Designing a helical minibinder against ZapB

The target is the cell division protein ZapB from Bacteroidota, and the sequence used may be one domain of it. Its helical surface mixes leucine, isoleucine and valine with charged and polar side chains, so a binder has to cover greasy patches while leaving the neighboring polar groups with either water or a partner. Every structure and binding effect described here is computed, not measured.

Target sequence: MVDLITLVSGIEFRIRELISRYDAIQTENEQLKSNNEQLLRELDELKHSIKQLQYKNQIIKIAKAIEKEKGSTNAKYLINELLREVDRCIGLLND

Starting binder, 63 residues: SRELRRQLRDLRESARELRRVNDRGGRRGGFTPSEVRRILELLAALFEQSRAVRRRAAAEAAQ

Computed backbone of the complex, before any changes:
Amino acid sequence: MVDLITLVSGIEFRIRELISRYDAIQTENEQLKSNNEQLLRELDELKHSIKQLQYKNQIIKIAKAIEKEKGSTNAKYLINELLREVDRCIGLLND
Amino acid sequence: SRELRRQLRDLRESARELRRVNDRGGRRGGFTPSEVRRILELLAALFEQSRAVRRRAAAEAAQ
């Protein structure tokens, strides 16, 4: 036979335990949200860095083509390719 | 933003100029020495202008 005081004390303990677990989960959730936001920022920074390196490589290819042969069809083609990328970039930012 | 629109305008102008020089050389089948220098100057300008636009756009997106 379980007396009422023992039963109520058990319930009170379990409620306190549940509140503690809830607080721990909320703290972890806040930390995970903060980490996610930081990772998204780093990802965006890396995406911009990659695009800048790709653009620089295109420019280097053009300069080398011009140095090799100033009237080169290759240089003209590479310049047009770069200009298409610039037009695409401008179009995306105007939206 | 006004600053981003200005930067896009500058980028657009440099691209137009490069396109004009490239088309002239294509019709002649070659670039003069002054055209080569102008192409290199425009490529440097496009690099810096593109970098500035991307940096500005990223900064505005974060606000």

The binder has two helices joined by a loop. Each round makes substitutions in the parent sequence, meaning the best design so far. Substituted positions always belong to the binder.

1. A15->I + V36->T. A15, in helix 1, grazes target L83 and V86, while V36, in helix 2, rests against target I66 and K70. Predicted binding is weaker, and the parent sequence stays. The variant has no reliable modelled placement. Isoleucine may crowd a space suited to alanine, or threonine may bring a hydroxyl to a nonpolar contact.

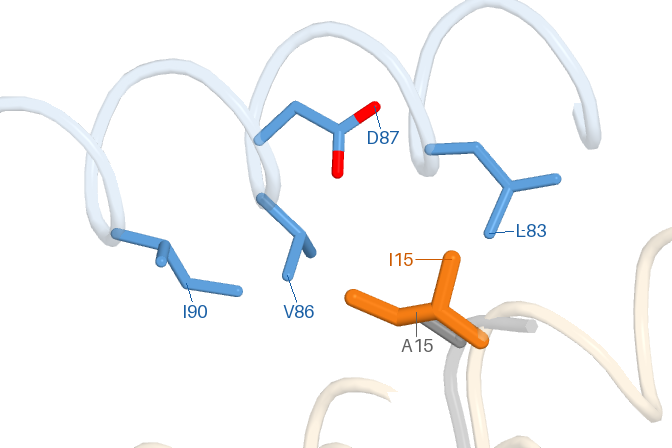
Binder A15->I beside target L83, V86, D87 and I90, with the old side chain gray, the new one orange and target residues blue. Throughout, dashed lines are the polar contacts of just the one model drawn; some don't hold up in repeat predictions, and the text doesn't count them.

2. L11->M + I39->V. L11, in helix 1, lies against target V86 and I90, and I39, in helix 2, against target I79. Predicted binding is essentially unchanged, so neither substitution is kept. M11 retains V86 but loses I90, and V39 only brushes target I66 and I79. Binder S50 trades its contact with target Y55 for a hydrogen bond to target Q52, which loses its contacts with binder R51 and R54. These conservative hydrophobic swaps seem tolerated despite the thinner packing.

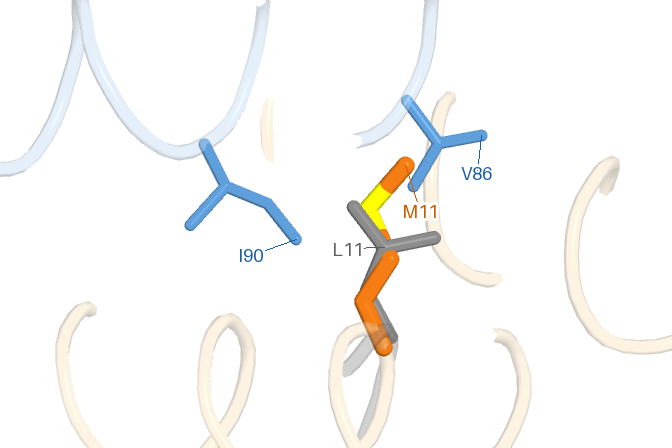
Binder L11->M beside target V86 and I90.

3. N22->D + R54->L. N22, in helix 1, touches target K76 and I79 and hydrogen-bonds to target N80. R54, in helix 2, lies along target K51 and hydrogen-bonds to target Q52. The pair gives much weaker predicted binding and is dropped. No dependable complex emerges. Aspartate replaces the amide's hydrogen-bond donor with a charge, and leucine cannot bond to Q52, but this round cannot separate their effects.

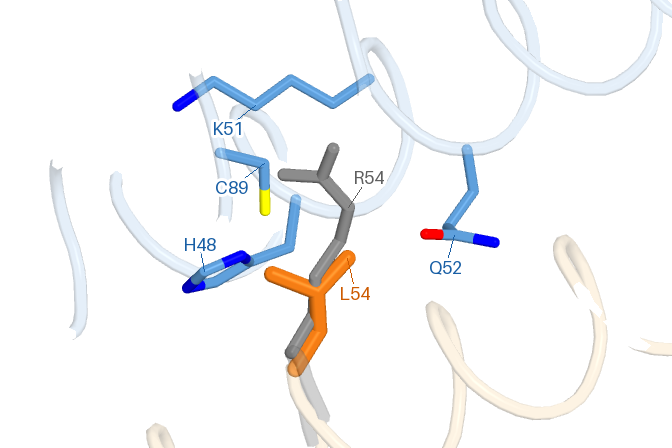
Binder R54->L, laid onto the parent's pose, near target H48, K51, Q52 and C89.

4. L18->I + G26->D. L18, in helix 1, covers target I79 and L83, and G26, in the loop, lightly meets target K76. Predicted binding is far weaker, leaving the parent sequence in place. The new contacts are uncertain. Isoleucine branches closer to the backbone and may fit the patch poorly, or the loop may need glycine's flexibility.

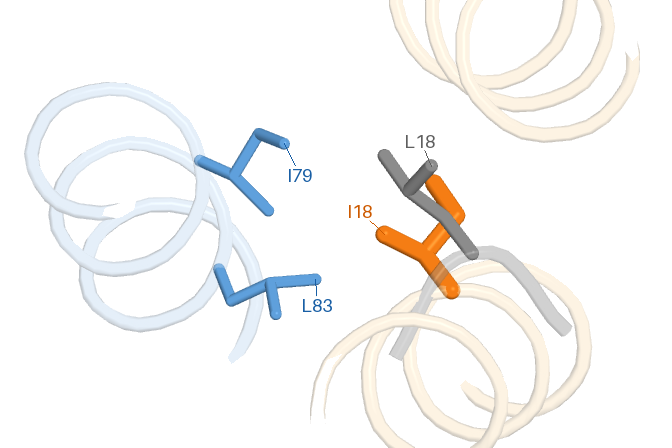
Binder L18->I beside target I79 and L83.

5. V36->F + A57->L. V36 contacts target I66 and K70, and A57, late in helix 2, just reaches target L93. The variant is set aside with weaker predicted binding. Its position on the target is unresolved. Both side chains grow, so crowding at either end of the helix is possible.

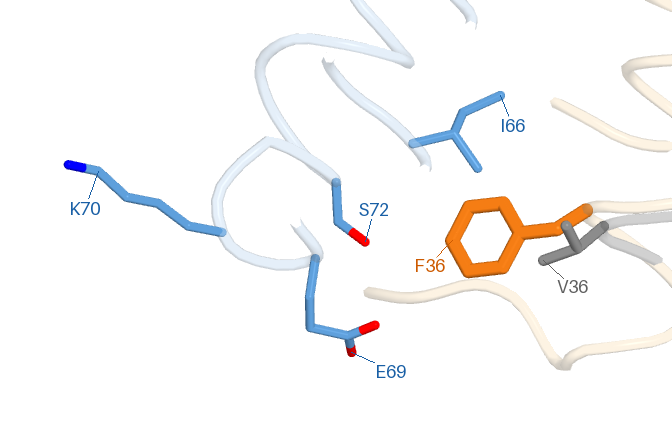
Binder V36->F near target I66, E69, K70 and S72.

6. G30->I + F31->L. Both loop residues skim target G71, and F31 also skims target K70 and I79. Predicted binding comes out weaker, and the parent sequence is retained. There is no trustworthy arrangement to inspect. Isoleucine could restrict the turn, or leucine could be a poor replacement for the aromatic ring.

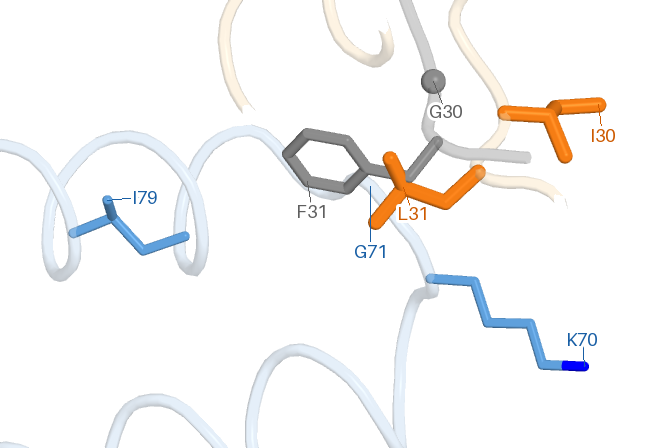
Binder G30->I + F31->L near target K70, G71 and I79.

7. N22->E + R54->P. N22 sits against target K76 and I79 and bonds to target N80, while R54 engages target K51 and Q52. The result is much weaker predicted binding, and both substitutions are discarded. No clear binding mode is found. Proline probably disrupts helix 2, and glutamate, like aspartate in round 3, puts an acid where a neutral amide may be preferred.

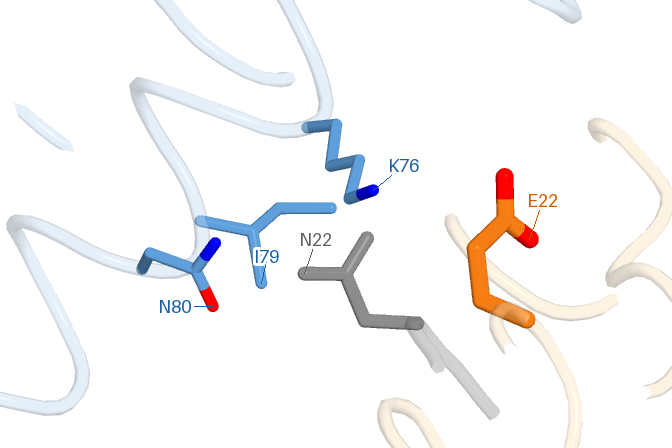
Binder N22->E, laid onto the parent's pose, near target K76, I79 and N80.

8. F31->Y + S50->A. F31 has glancing contact with target K70, G71 and I79, and S50, in helix 2, leans on target Y55. Predicted binding holds about level, and the parent sequence is unchanged. Y31 settles against target I66 and K76, A50 keeps the Y55 contact, and binder V36 loses target K70. The gains and losses may offset one another, and the serine hydroxyl appears unnecessary for touching Y55.

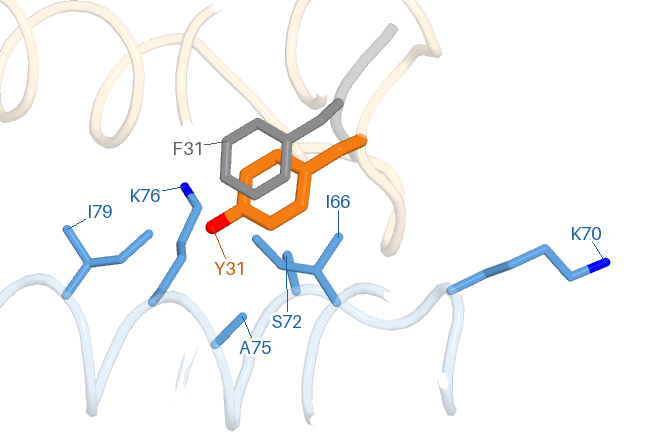
Binder F31->Y among target I66, K70, S72, A75, K76 and I79.

9. L8->S + L46->Y. L8, early in helix 1, contacts target L93, while L46, in helix 2, scarcely meets target Y55. Predicted binding becomes far weaker, so the pair is not kept. The variant cannot be placed with confidence. Serine may be too short to reach the target, or tyrosine too bulky for the space around position 46.

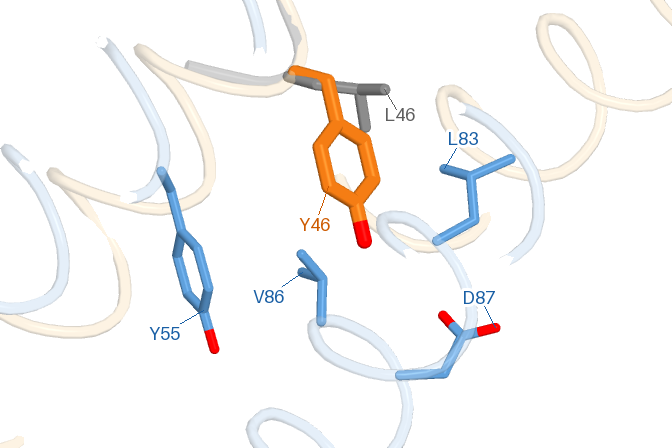
Binder L46->Y near target Y55, L83, V86 and D87.

10. L18->M + R54->L. L18 sits on target I79 and L83, and R54 contacts target K51 and Q52. With predicted binding much weaker, the parent sequence stands. No reliable contacts are available. Together with round 4, this hints that leucine's shape matters at position 18, although a second substitution clouds both comparisons.

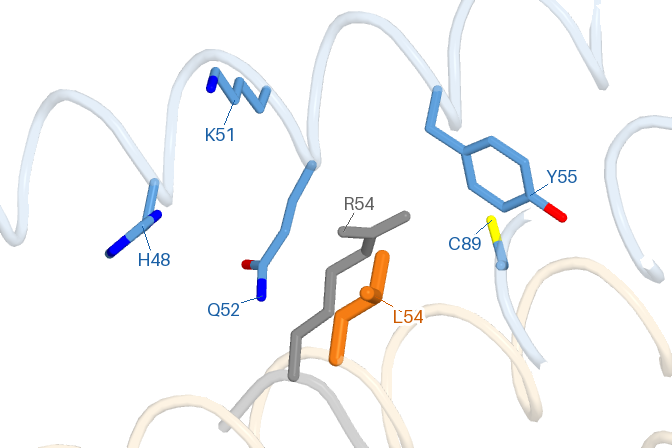
Binder R54->L near target H48, K51, Q52, Y55 and C89.

11. S50->A + R54->L. S50 touches target Y55, and R54 lies along target K51 with a hydrogen bond to target Q52. Predicted binding is stronger, and both substitutions enter the parent sequence. A50 stays on Y55, while L54 fits against target H48 and K51. Farther away, backbone hydrogen bonds link binder N22 to target K76 and binder G26 to target S72, which binder F31 now also touches. Binder V36 loses target K70, and binder F47 loses target Y55. Alanine's preference for helices and leucine's nonpolar packing may both help. Because R54->L is compatible with a gain here, N22->D and L18->M become the likelier causes of the losses in rounds 3 and 10.

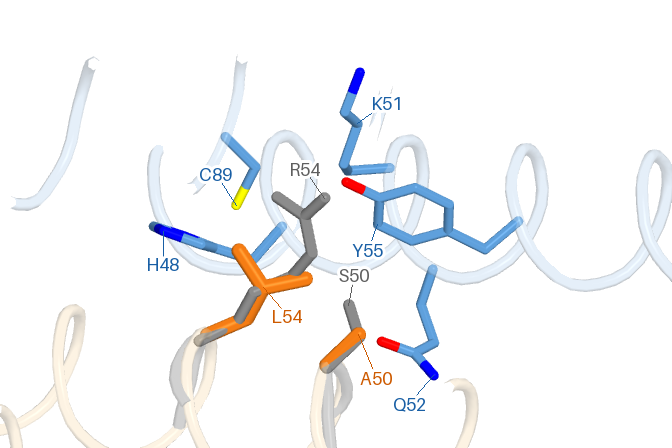
Binder S50->A + R54->L near target H48, K51, Q52, Y55 and C89.

12. R12->E + L18->K. In helix 1, R12 rests on target I90, and L18 on target I79 and L83. Against the new parent sequence, predicted binding is far weaker, and the pair is dropped. The modelled complex is uncertain. Lysine would bring charge onto a hydrophobic patch, and like isoleucine and methionine it lacks leucine's shape. The charge reversal at position 12 may add to the cost.

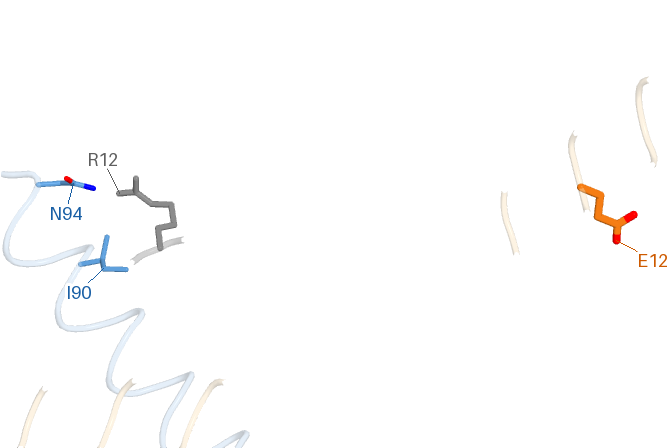
Binder R12->E, laid onto the parent's pose, near target I90 and N94.

13. L43->P + F47->A. In the middle of helix 2, L43 covers target I59 and I62, and F47 covers target K56 and I59. Much weaker predicted binding rules the variant out. It finds no convincing placement. Proline probably distorts the helix, while alanine removes a broad hydrophobic surface, and either could be enough.

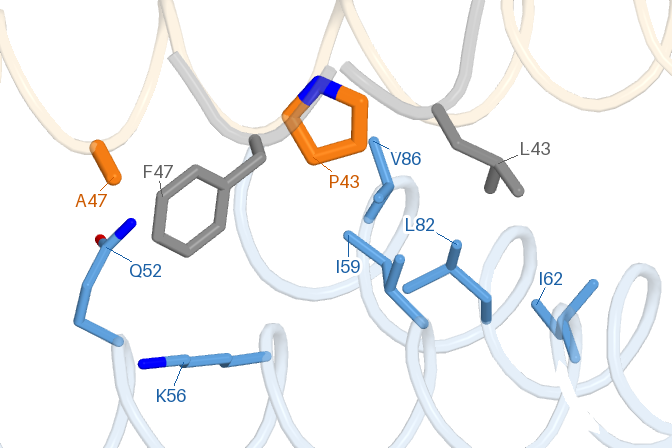
Binder L43->P + F47->A, laid onto the parent's pose, near target Q52, K56, I59 and I62.

14. L8->K + V36->K. In the current parent sequence, L8 touches target I90 and L93, and V36 touches target I66. This pair makes predicted binding stronger and is carried forward. K8 keeps the I90 contact, hydrogen-bonds to the backbone of target L93 and forms a salt bridge with target D95. K36 still lies against I66. Binder I39, L40 and A58 gain contacts with target I66, A63 and H48, respectively. Lysine plausibly suits these edge positions because its long, flexible stem can pack while its charged tip reaches a partner or water. Serine at 8 and threonine or phenylalanine at 36 lack that combination, though neither lysine is tested alone.

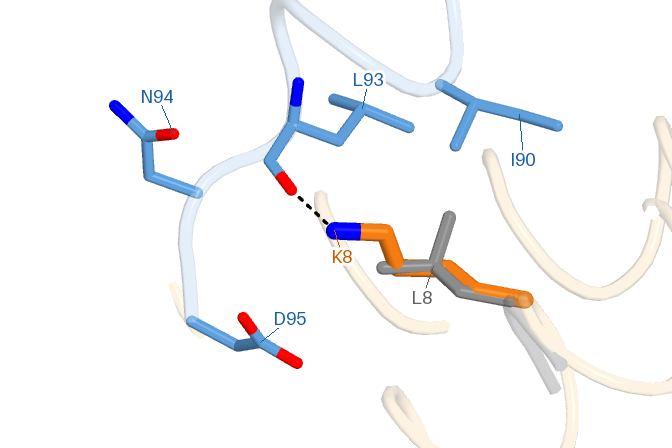
Binder L8->K near target I90, L93, N94 and D95.

15. K8->L + F47->P. K8 engages target I90, the L93 backbone and D95, while F47 lies over target K56 and I59. Predicted binding is much weaker, and the parent sequence keeps both residues. No credible pose results. Leucine gives up the salt bridge, but earlier parent sequences accommodate it, so the likelier main cause is proline, which removes the ring and interrupts the helix's backbone hydrogen bonding.

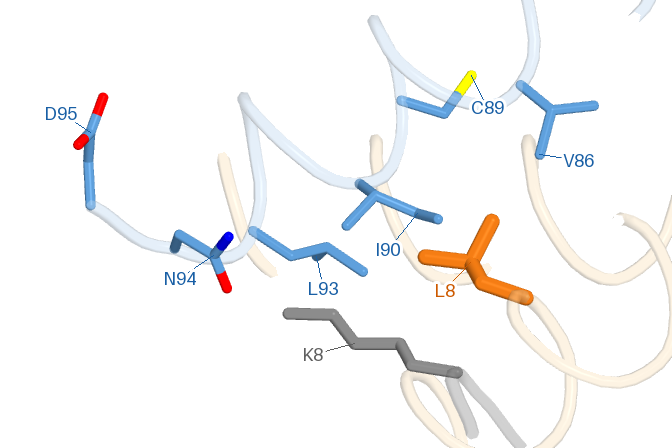
Binder K8->L near target I90, L93, N94 and D95.

16. L40->Y + A58->S. In helix 2, L40 contacts target A63, and A58 contacts target H48. Stronger predicted binding brings both substitutions into the parent sequence. Y40 spans target A63 and I66 and hydrogen-bonds to target E67. S58 stays against H48 and hydrogen-bonds to both it and target D44. Binder K36 gains a salt bridge with target E67, binder F31 reaches target I66, and binder F47 regains target Y55. Each substitution preserves a contact while adding a hydroxyl near a polar partner, which probably explains the gain, although their shares are unknown.

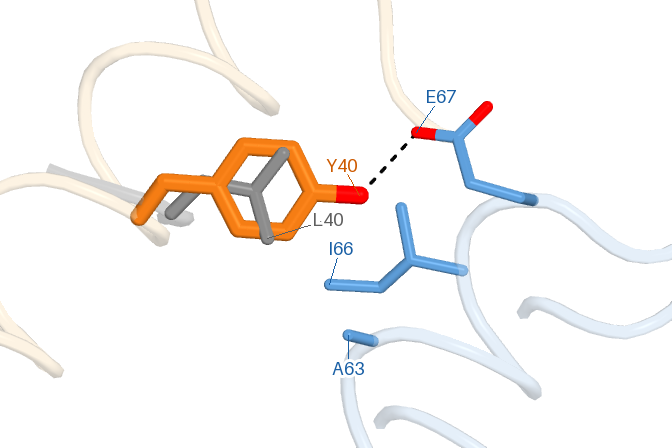
Binder L40->Y beside target A63, I66 and E67.

The best design is the product of round 16, carrying L8->K + V36->K + L40->Y + S50->A + R54->L + A58->S. Its predicted binding is far stronger than that of the starting binder, and its interface is modelled with confidence.

Final binder: SRELRRQKRDLRESARELRRVNDRGGRRGGFTPSEKRRIYELLAALFEQARAVLRRASAEAAQ

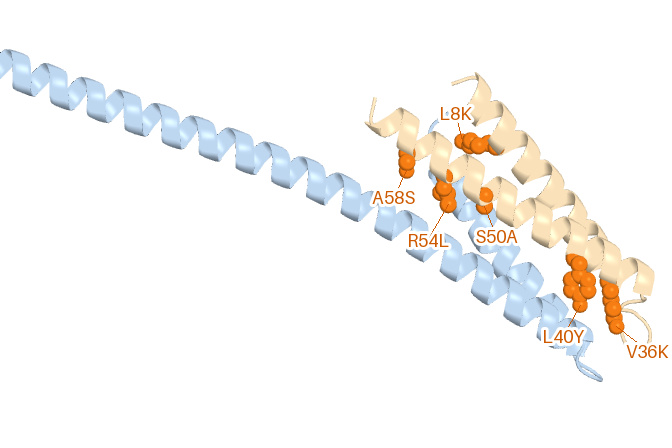
The final complex, with the target pale blue, the binder pale orange and the side chains that differ from the start as orange spheres.

The predictions favor a hydrophobic core supplied by both binder helices. On helix 1, L11 covers target V86 and I90, and L18 covers target I79 and L83. On helix 2, I39 meets target I66 and I79, while L43 and F47 cover the patch around target I59. Positions 11 and 39 appear to accept similar nonpolar side chains, whereas 18 seems to prefer leucine itself. Alanine at 50 and leucine at 54 are favored as a pair, beside target Y55 and K51.

Around that core, the predictions favor side chains that both pack and make a polar bond. These are a neutral amide at binder 22 for target N80, arginine at 19 for target D87, lysine at 8 for target D95, lysine at 36 and tyrosine at 40 for target E67, and serine at 58 for target D44 and H48.

The predictions disfavor proline within helix 2, acids at binder 22 and replacement of binder L18. Added bulk at binder 15, 46 or 57 and loss of the loop glycines at 26 or 30 also accompany weaker predicted binding. Since every substitution is tested with a partner, these single-position preferences remain inferences.